# Editing an antibody Fv against a bacterial DUF2945 domain-containing protein

Target sequence: MPQEFRRGDRVEWNFRGRRVVGKVRKRLTARTEVAGQVVAASKDDPRYLVRSEKTGKETVRRPSGLTKLS

Starting Fv, with each chain numbered sequentially: VH: QVQLQQPGAELVQPGTSVRLSCKASGYTFTDYYMHWVKQRPGQGLEWIGEIDPVDGDTNYNEKFKTKATLTVDKSSSTAYMQLSSLTSEDSAVYYCTRDDYFKEFPDYWGQGTLVTVSA VL: DIQMTQSPASLSASVGETVTITCRASGNVYSYLAWYQQKQGKSPQLLVYNADVLEDGVPSRFSGSESGTQYSLKINSLQPEDFGSYYCQHDHKIPLTFGSGTKLELK

Predicted structure:
Amino acid sequence: MPQEFRRGDRVEWNFRGRRVVGKVRKRLTARTEVAGQVVAASKDDPRYLVRSEKTGKETVRRPSGLTKLS
Amino acid sequence: QVQLQQPGAELVQPGTSVRLSCKASGYTFTDYYMHWVKQRPGQGLEWIGEIDPVDGDTNYNEKFKTKATLTVDKSSSTAYMQLSSLTSEDSAVYYCTRDDYFKEFPDYWGQGTLVTVSA
Amino acid sequence: DIQMTQSPASLSASVGETVTITCRASGNVYSYLAWYQQKQGKSPQLLVYNADVLEDGVPSRFSGSESGTQYSLKINSLQPEDFGSYYCQHDHKIPLTFGSGTKLELK
Repeated sequence: MPQEFRRGDRVEWNFRGRRVVGKVRKRLTARTEVAGQVVAASKDDPRYLVRSEKTGKETVRRPSGLTKLS
Repeated sequence: QVQLQQPGAELVQPGTSVRLSCKASGYTFTDYYMHWVKQRPGQGLEWIGEIDPVDGDTNYNEKFKTKATLTVDKSSSTAYMQLSSLTSEDSAVYYCTRDDYFKEFPDYWGQGTLVTVSA
Repeated sequence: DIQMTQSPASLSASVGETVTITCRASGNVYSYLAWYQQKQGKSPQLLVYNADVLEDGVPSRFSGSESGTQYSLKINSLQPEDFGSYYCQHDHKIPLTFGSGTKLELK
């Protein structure tokens, strides 16, 4: 089953073969604009705003692209 | 104003190496990955690799792993690509391009350096 | 590696026509696909990212779409400045790959 994540969860994701570690900032469930960029989220297709610990930069990932860390 | 300044041309001998520069200005250099892309005349685009200017971490296209070496100098906001063991196959235009972490795509390209390898 | 099969290789059209260029990915790229325009003697310029999002300053006559692993760039009502080469690119995983390009020429 797809994992749900909560704000503050420490997660990892793949960026071009790199392991990036960061935290969940927000769950997105509607088509919206984040940082001037369109995110085509919905309740049936949620997205997660995540922030890299290394760079402080944010991006958006599907739940299938995130792994929760302990 | 974002700029990626590349020398216009380099004429080099076969079997030698060349170091191509890409000087960034108008943005925070460490906020964007730098990519390098090859284009032979009248042909398409090939991704060579990328470098994270924060720590110098790289990813290469396996095709170019022994040909290209990517580095950065944070103090001068300059990315470099060294091409080694040059052959006529290396004659091309080489672009640097920055990659926005959020978009995850190159959004600004240098004007390219035409490398000509001739005997 | 994910390959991008781009078609057509060349296309002749008149000002005012509507054209569509396609790229098919050999595997899922999860909408991490961009379209670039390259005019003769110039560097590529980003038109569309994330399959359907226009880059700032790009005219609204450009649009991107996706269906499965097929991605399309549509140009409505061609203008003289739209002639040139177009490339798709995925950015899902390394190596990043480009389509082979489409040369759009004035008929």

All structures and binding effects described here were computed, not measured.

## Heavy CDR3 and the surrounding loops

The first trial made heavy F102L, replacing a CDR3 ring that lay against target Val34, Gln37, Thr59 and Val60. Predicted binding was weaker, and the starting design remained the running best. The variant could not be placed reliably on the target, perhaps because leucine alone gave this largely nonpolar patch too little contact.

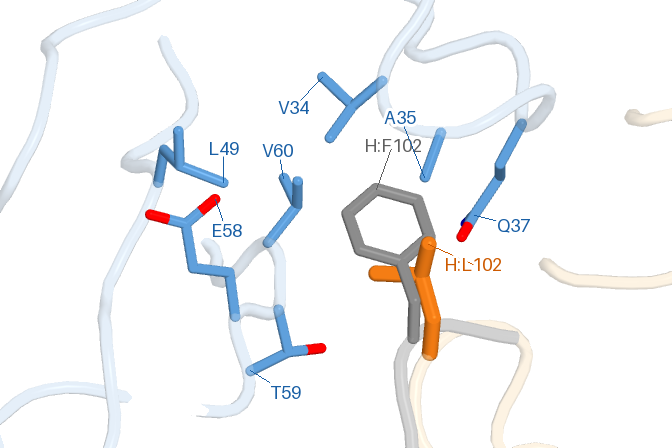
Heavy F102L near target Val34, Gln37, Thr59 and Val60, with the old side chain gray, the new one orange and target residues blue. Here and below, any dashes link polar atoms that lie close in one sampled model; the text counts only contacts that most of the models share.

Trial 2 combined heavy D52E + light H92Y. Heavy Asp52 had no lasting contact, and light His92 only grazed target Arg16. Predicted affinity was higher, and both edits were carried forward. Heavy Glu52 just reached target Thr55, while the backbone of light Tyr92 hydrogen-bonded to target Asn14. That bond may have helped, but neither edit was tested alone.

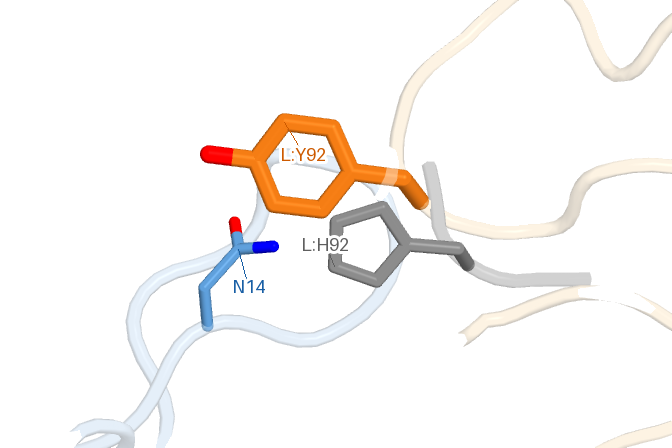
Light H92Y beside target Asn14.

In trial 3, heavy Y101K replaced a CDR3 tyrosine resting on target Lys57. The variant was inferior by the score and was dropped. No dependable pose emerged, although repulsion between the new lysine and target Lys57 was a plausible cause.

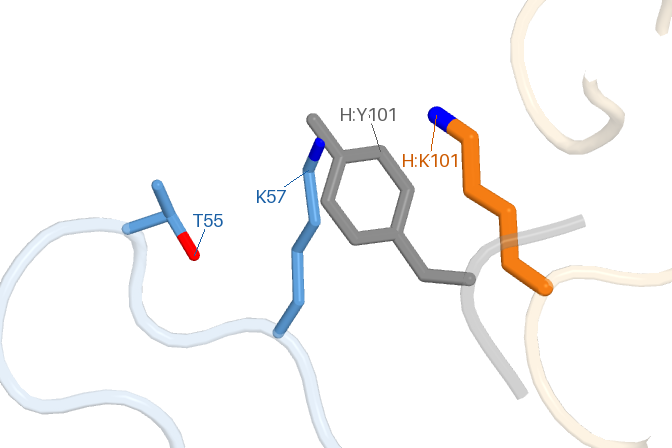
Heavy Y101K with target Thr55 and Lys57.

Trial 4 made heavy Y101K + heavy F102L + light Y92H. Heavy Tyr101 had touched target Lys57, heavy Phe102 had covered the patch around target Val34 and Val60, and light Tyr92 had a backbone bond to target Asn14. Predicted binding was much weaker, so the running best stood. The pose was again uncertain, and the penalties of the two heavy edits may have compounded the reversal at light 92.

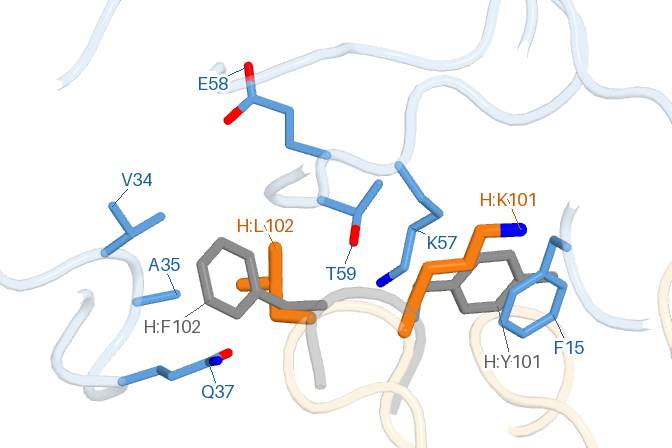
Heavy Y101K + F102L among target Phe15, Val34, Gln37, Lys57 and Thr59.

## Heavy CDR2 and CDR3

Heavy N59Y, in trial 5, changed a CDR2 asparagine that only brushed target Arg16 and Arg18. This design was expected to be a stronger binder and became the running best. Heavy Tyr59 packed against target Arg18, while heavy Asp57 switched its salt bridge from that arginine to target Lys54. An aromatic ring can lie along an arginine side chain, which probably explained the gain.

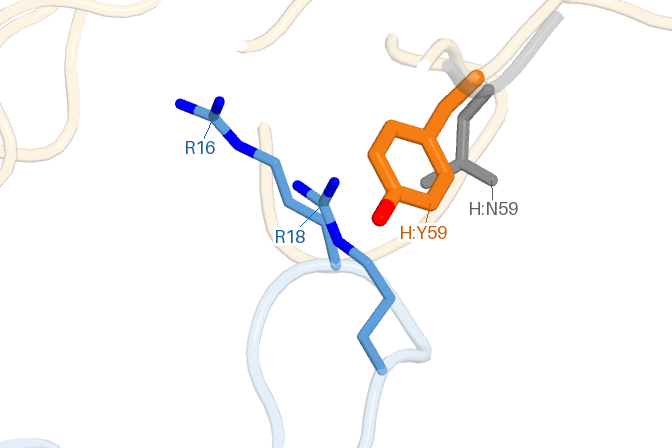
Heavy N59Y with target Arg16 and Arg18.

Trial 6 joined heavy Y101P + heavy F102L + light V53D. The heavy-chain rings had spanned target Thr55 and Lys57 and the Val34 patch, while light Val53 in CDR2 skimmed target Val38. Predicted affinity was about the same, and the edits were not kept. Both new heavy residues made backbone hydrogen bonds to target Thr59, and light Asp53 formed salt bridges with target Arg47 and Arg62. These bridges may have offset the loss of the rings.

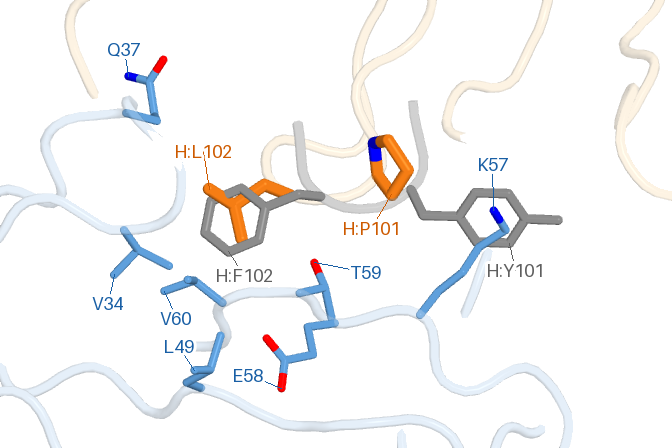
Heavy Y101P + F102L near target Val34, Gln37, Lys57, Thr59 and Val60.

Trial 7 tested heavy F102I. The phenylalanine had contacted target Val34, Ala35, Gln37 and Glu58 through Val60, with a backbone hydrogen bond to Thr59. Predicted binding was far weaker, and the edit was discarded. Isoleucine retained only target Val34, Gln37 and Thr59 and lost that bond. Branching close to the backbone may have suited the site poorly.

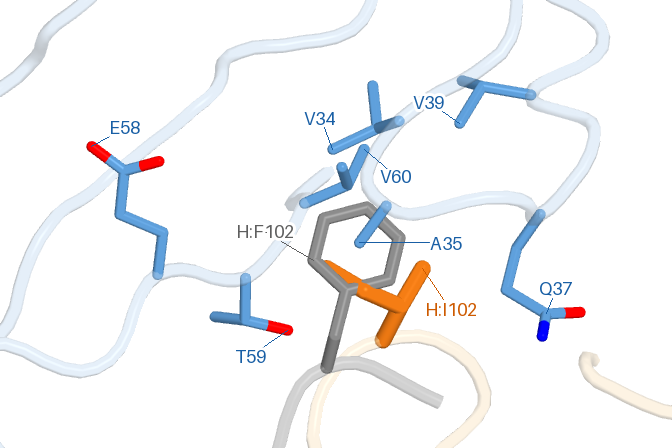
Heavy F102I with target Val34, Ala35, Gln37 and Glu58 through Val60.

Trial 8 introduced heavy Y33F + F102Y + K103P. Heavy Tyr33 in CDR1 had packed against target Phe15, heavy Phe102 occupied the Val34 patch, and heavy Lys103 lightly touched target Gln37. The combination was greatly inferior by the score and was set aside. The new residues kept broadly similar partners, but heavy 102 and Glu104 both lost hydrogen bonds to target Thr59. CDR3 may have shifted, though no single edit could be blamed.

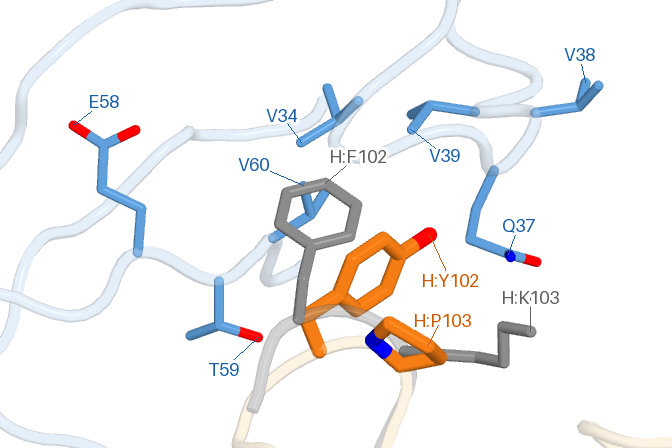
Heavy F102Y + K103P near target Val34, Gln37, Thr59 and Val60.

Trial 9 made heavy D100N + heavy F102L + light V53D. Heavy Asp100 had no stable partner, heavy Phe102 lay on its usual patch, and light Val53 grazed target Val38. Predicted affinity rose, and all three edits entered the running best. Heavy Asn100 hydrogen-bonded to target Gln37, and heavy Leu102 kept much of the packing while making backbone bonds to target Thr59 and Val60. Light Asp53 bridged to target Arg47 and Arg62 despite the nearby like charge of target Asp45. Because leucine alone had fared worse, its companions probably supported it.

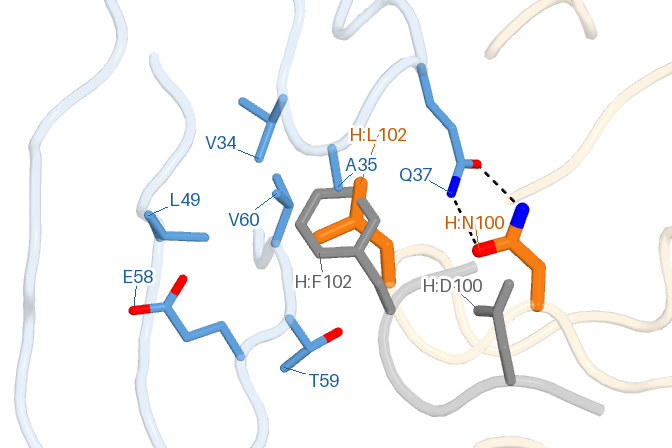
Heavy D100N + F102L near target Val34, Gln37, Thr59 and Val60.

## Contacts with the target's arginines

In trial 10, heavy E50S + light Y32D replaced a CDR2 glutamate salt-bridged to target Arg16 and a CDR1 tyrosine hydrogen-bonded to target Arg61. The result was expected to be a weaker binder and was not retained. Heavy Ser50 found no consistent partner, light Asp32 merely brushed target Asn14, and heavy His35 lost its bond to target Arg16. The shorter side chains apparently could not reach the arginines.

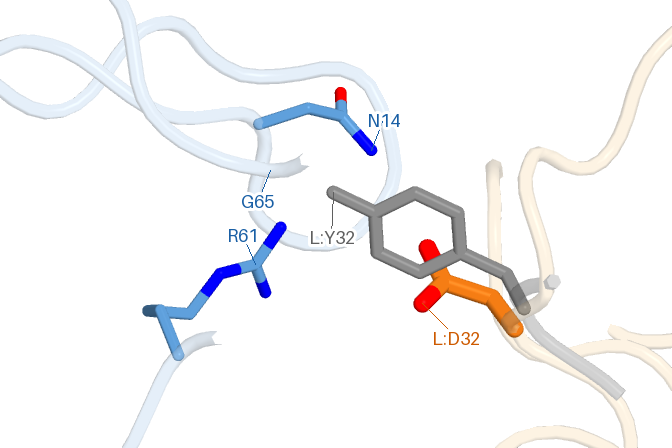
Light Y32D with target Asn14, Arg61 and Gly65.

Trial 11 made light S31D at a CDR1 serine in marginal contact with target Arg62. Predicted binding was stronger, and the edit was carried forward. Light Asp31 formed a salt bridge with that arginine, and neighboring light Tyr32 gained packing and a hydrogen bond with target Asn14. Placing a carboxylate within reach of a positive charge was the likely benefit.

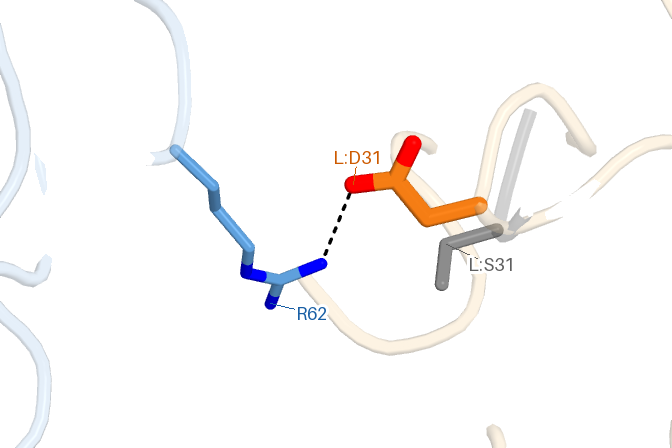
Light S31D beside target Arg62.

Trial 12 paired heavy D31S + Y59E. Heavy Asp31 had a backbone hydrogen bond to target Lys57, and heavy Tyr59 lay against target Arg18. The score was essentially unchanged, as was the running best. Heavy Ser31 held no steady contact, while heavy Glu59 formed a salt bridge with target Arg18. Charge pairing may have substituted for ring packing, although the two edits could have masked each other.

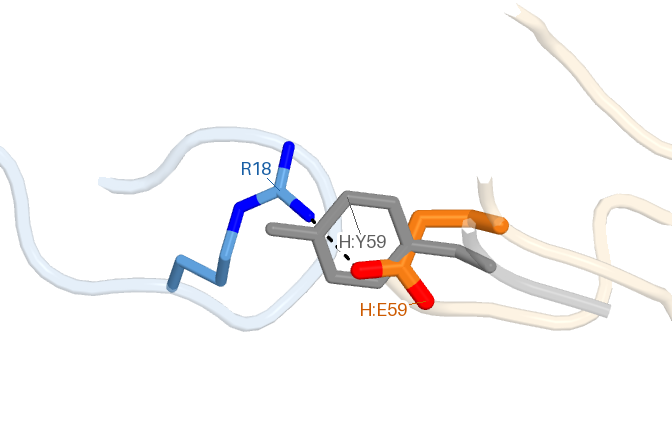
Heavy Y59E beside target Arg18.

## The CDR3 loops and light CDR1

Trial 13 made light Y32W + Y92V + L96P. Both tyrosines had packed against and hydrogen-bonded to target Asn14. Light Tyr32 also bonded to target Arg61 and light Tyr92 to the Gly17 backbone, while light Leu96 lay against target Arg16. Predicted affinity was much lower, and the edits were dropped. With no trustworthy pose, the cause remained uncertain, but all three changes could have disturbed the fit around target Asn14 through Gly17.

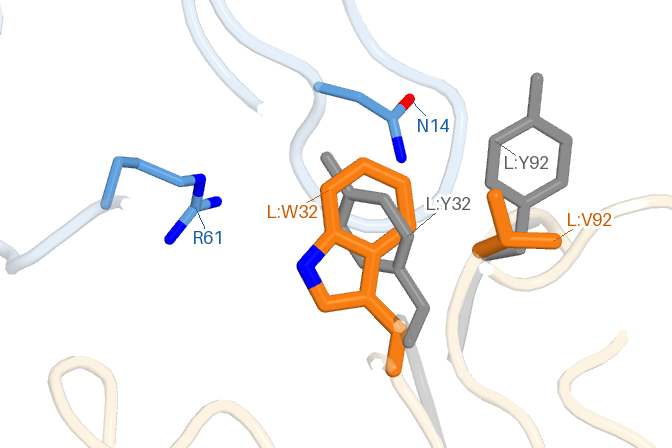
Light Y32W + Y92V with target Asn14 and Arg61.

Trial 14 combined heavy E104Q + light D91N in the two CDR3 loops. Heavy Glu104 had contacted target Phe15, Arg16 and Thr59 and formed a salt bridge with Arg61, while light Asp91 bridged to target Arg16. The pair was superior by the score and became part of the running best. Both salt bridges disappeared, but heavy Gln104 held on to target Phe15 and Thr59, and heavy Tyr101 gained contacts with target Trp13, Phe15 and Thr59. Amides may have been less costly to bury than acids, though the contacts alone did not settle this.

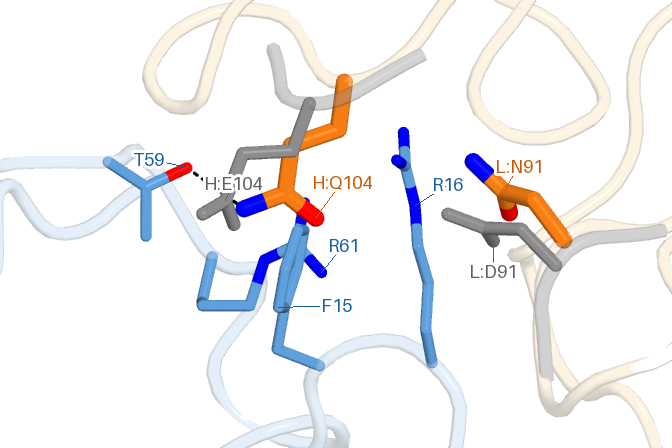
Heavy E104Q + light D91N with target Phe15, Arg16, Thr59 and Arg61.

Light I94Y, in trial 15, changed a CDR3 isoleucine at the fringe of target Arg16 and Arg18. Predicted binding was comparable, so isoleucine stayed. The tyrosine packed against target Arg16, perhaps adding little because that arginine was already well surrounded.

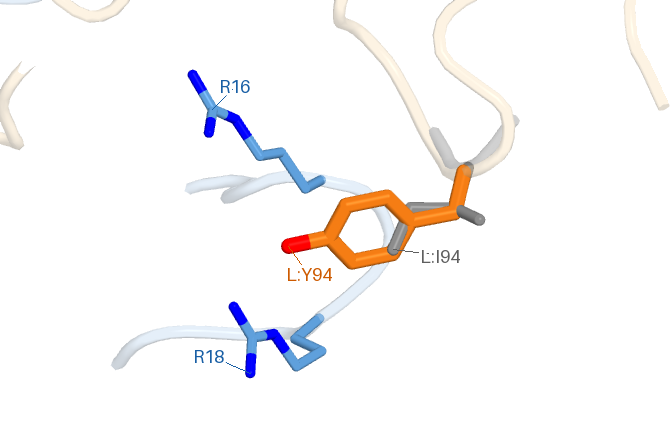
Light I94Y with target Arg16 and Arg18.

Trial 16 made heavy L102S + light K93Y. Heavy Leu102 had packed against target Val34, Gln37 and Thr59, while light Lys93 only skimmed target Arg16 and Gly17. This design was expected to be a far weaker binder and was not kept. Heavy Ser102 hydrogen-bonded to target Ala35, Gln37 and Thr59 but no longer covered Val34, and light Tyr93 remained peripheral. Lost nonpolar packing was the likelier cause, although it was not isolated.

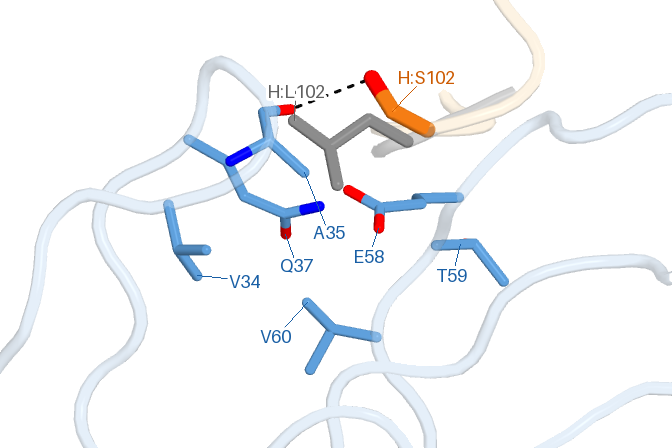
Heavy L102S with target Val34, Ala35, Gln37 and Thr59.

## The whole interface

The best design overall came from trial 14, with heavy D52E + N59Y + D100N + F102L + E104Q and light S31D + V53D + D91N + H92Y. Its predicted binding was far stronger than at the start, and its interface was modelled with confidence.

Final sequence: VH: QVQLQQPGAELVQPGTSVRLSCKASGYTFTDYYMHWVKQRPGQGLEWIGEIEPVDGDTYYNEKFKTKATLTVDKSSSTAYMQLSSLTSEDSAVYYCTRDNYLKQFPDYWGQGTLVTVSA VL: DIQMTQSPASLSASVGETVTITCRASGNVYDYLAWYQQKQGKSPQLLVYNADDLEDGVPSRFSGSESGTQYSLKINSLQPEDFGSYYCQHNYKIPLTFGSGTKLELK

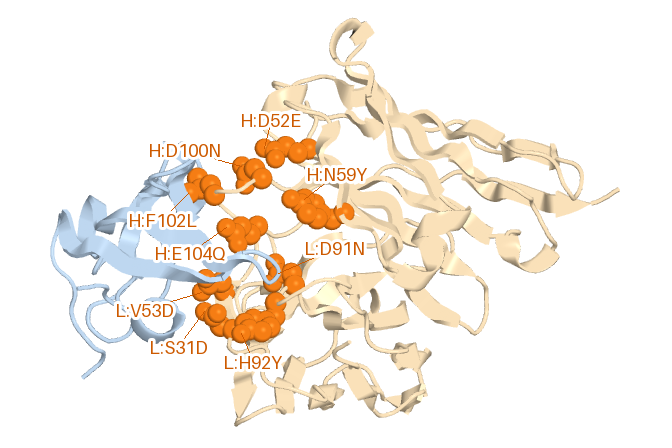
The whole final complex, with the target pale blue, the binder pale orange and side chains that differ from the start as orange spheres.

The predictions favored acids aimed at the target's basic residues: heavy Glu50 and Asp99 at Arg16, heavy Glu52 at Lys57, and light Asp31, Asp52 and Asp53 around Arg62 and Arg47. That preference depended on position, since neutral amides at heavy 104 and light 91 together outperformed the acids.

Tyrosines carried much of the modelled packing, with heavy 33 and 101 on target Phe15, heavy 59 on target Arg18, and light 32 and 92 on target Asn14. At heavy 102, the predictions favored a nonpolar side chain over target Val34 together with a backbone bond to target Thr59. Phenylalanine served there, as did leucine in designs carrying light Asp53.

The predictions disfavored isoleucine at heavy 102 and lysine at heavy 101. With less certainty, because the edits came in groups, they also argued against serine or tyrosine at heavy 102, shortening heavy Glu50, and replacing the light-chain tyrosines at 32 and 92.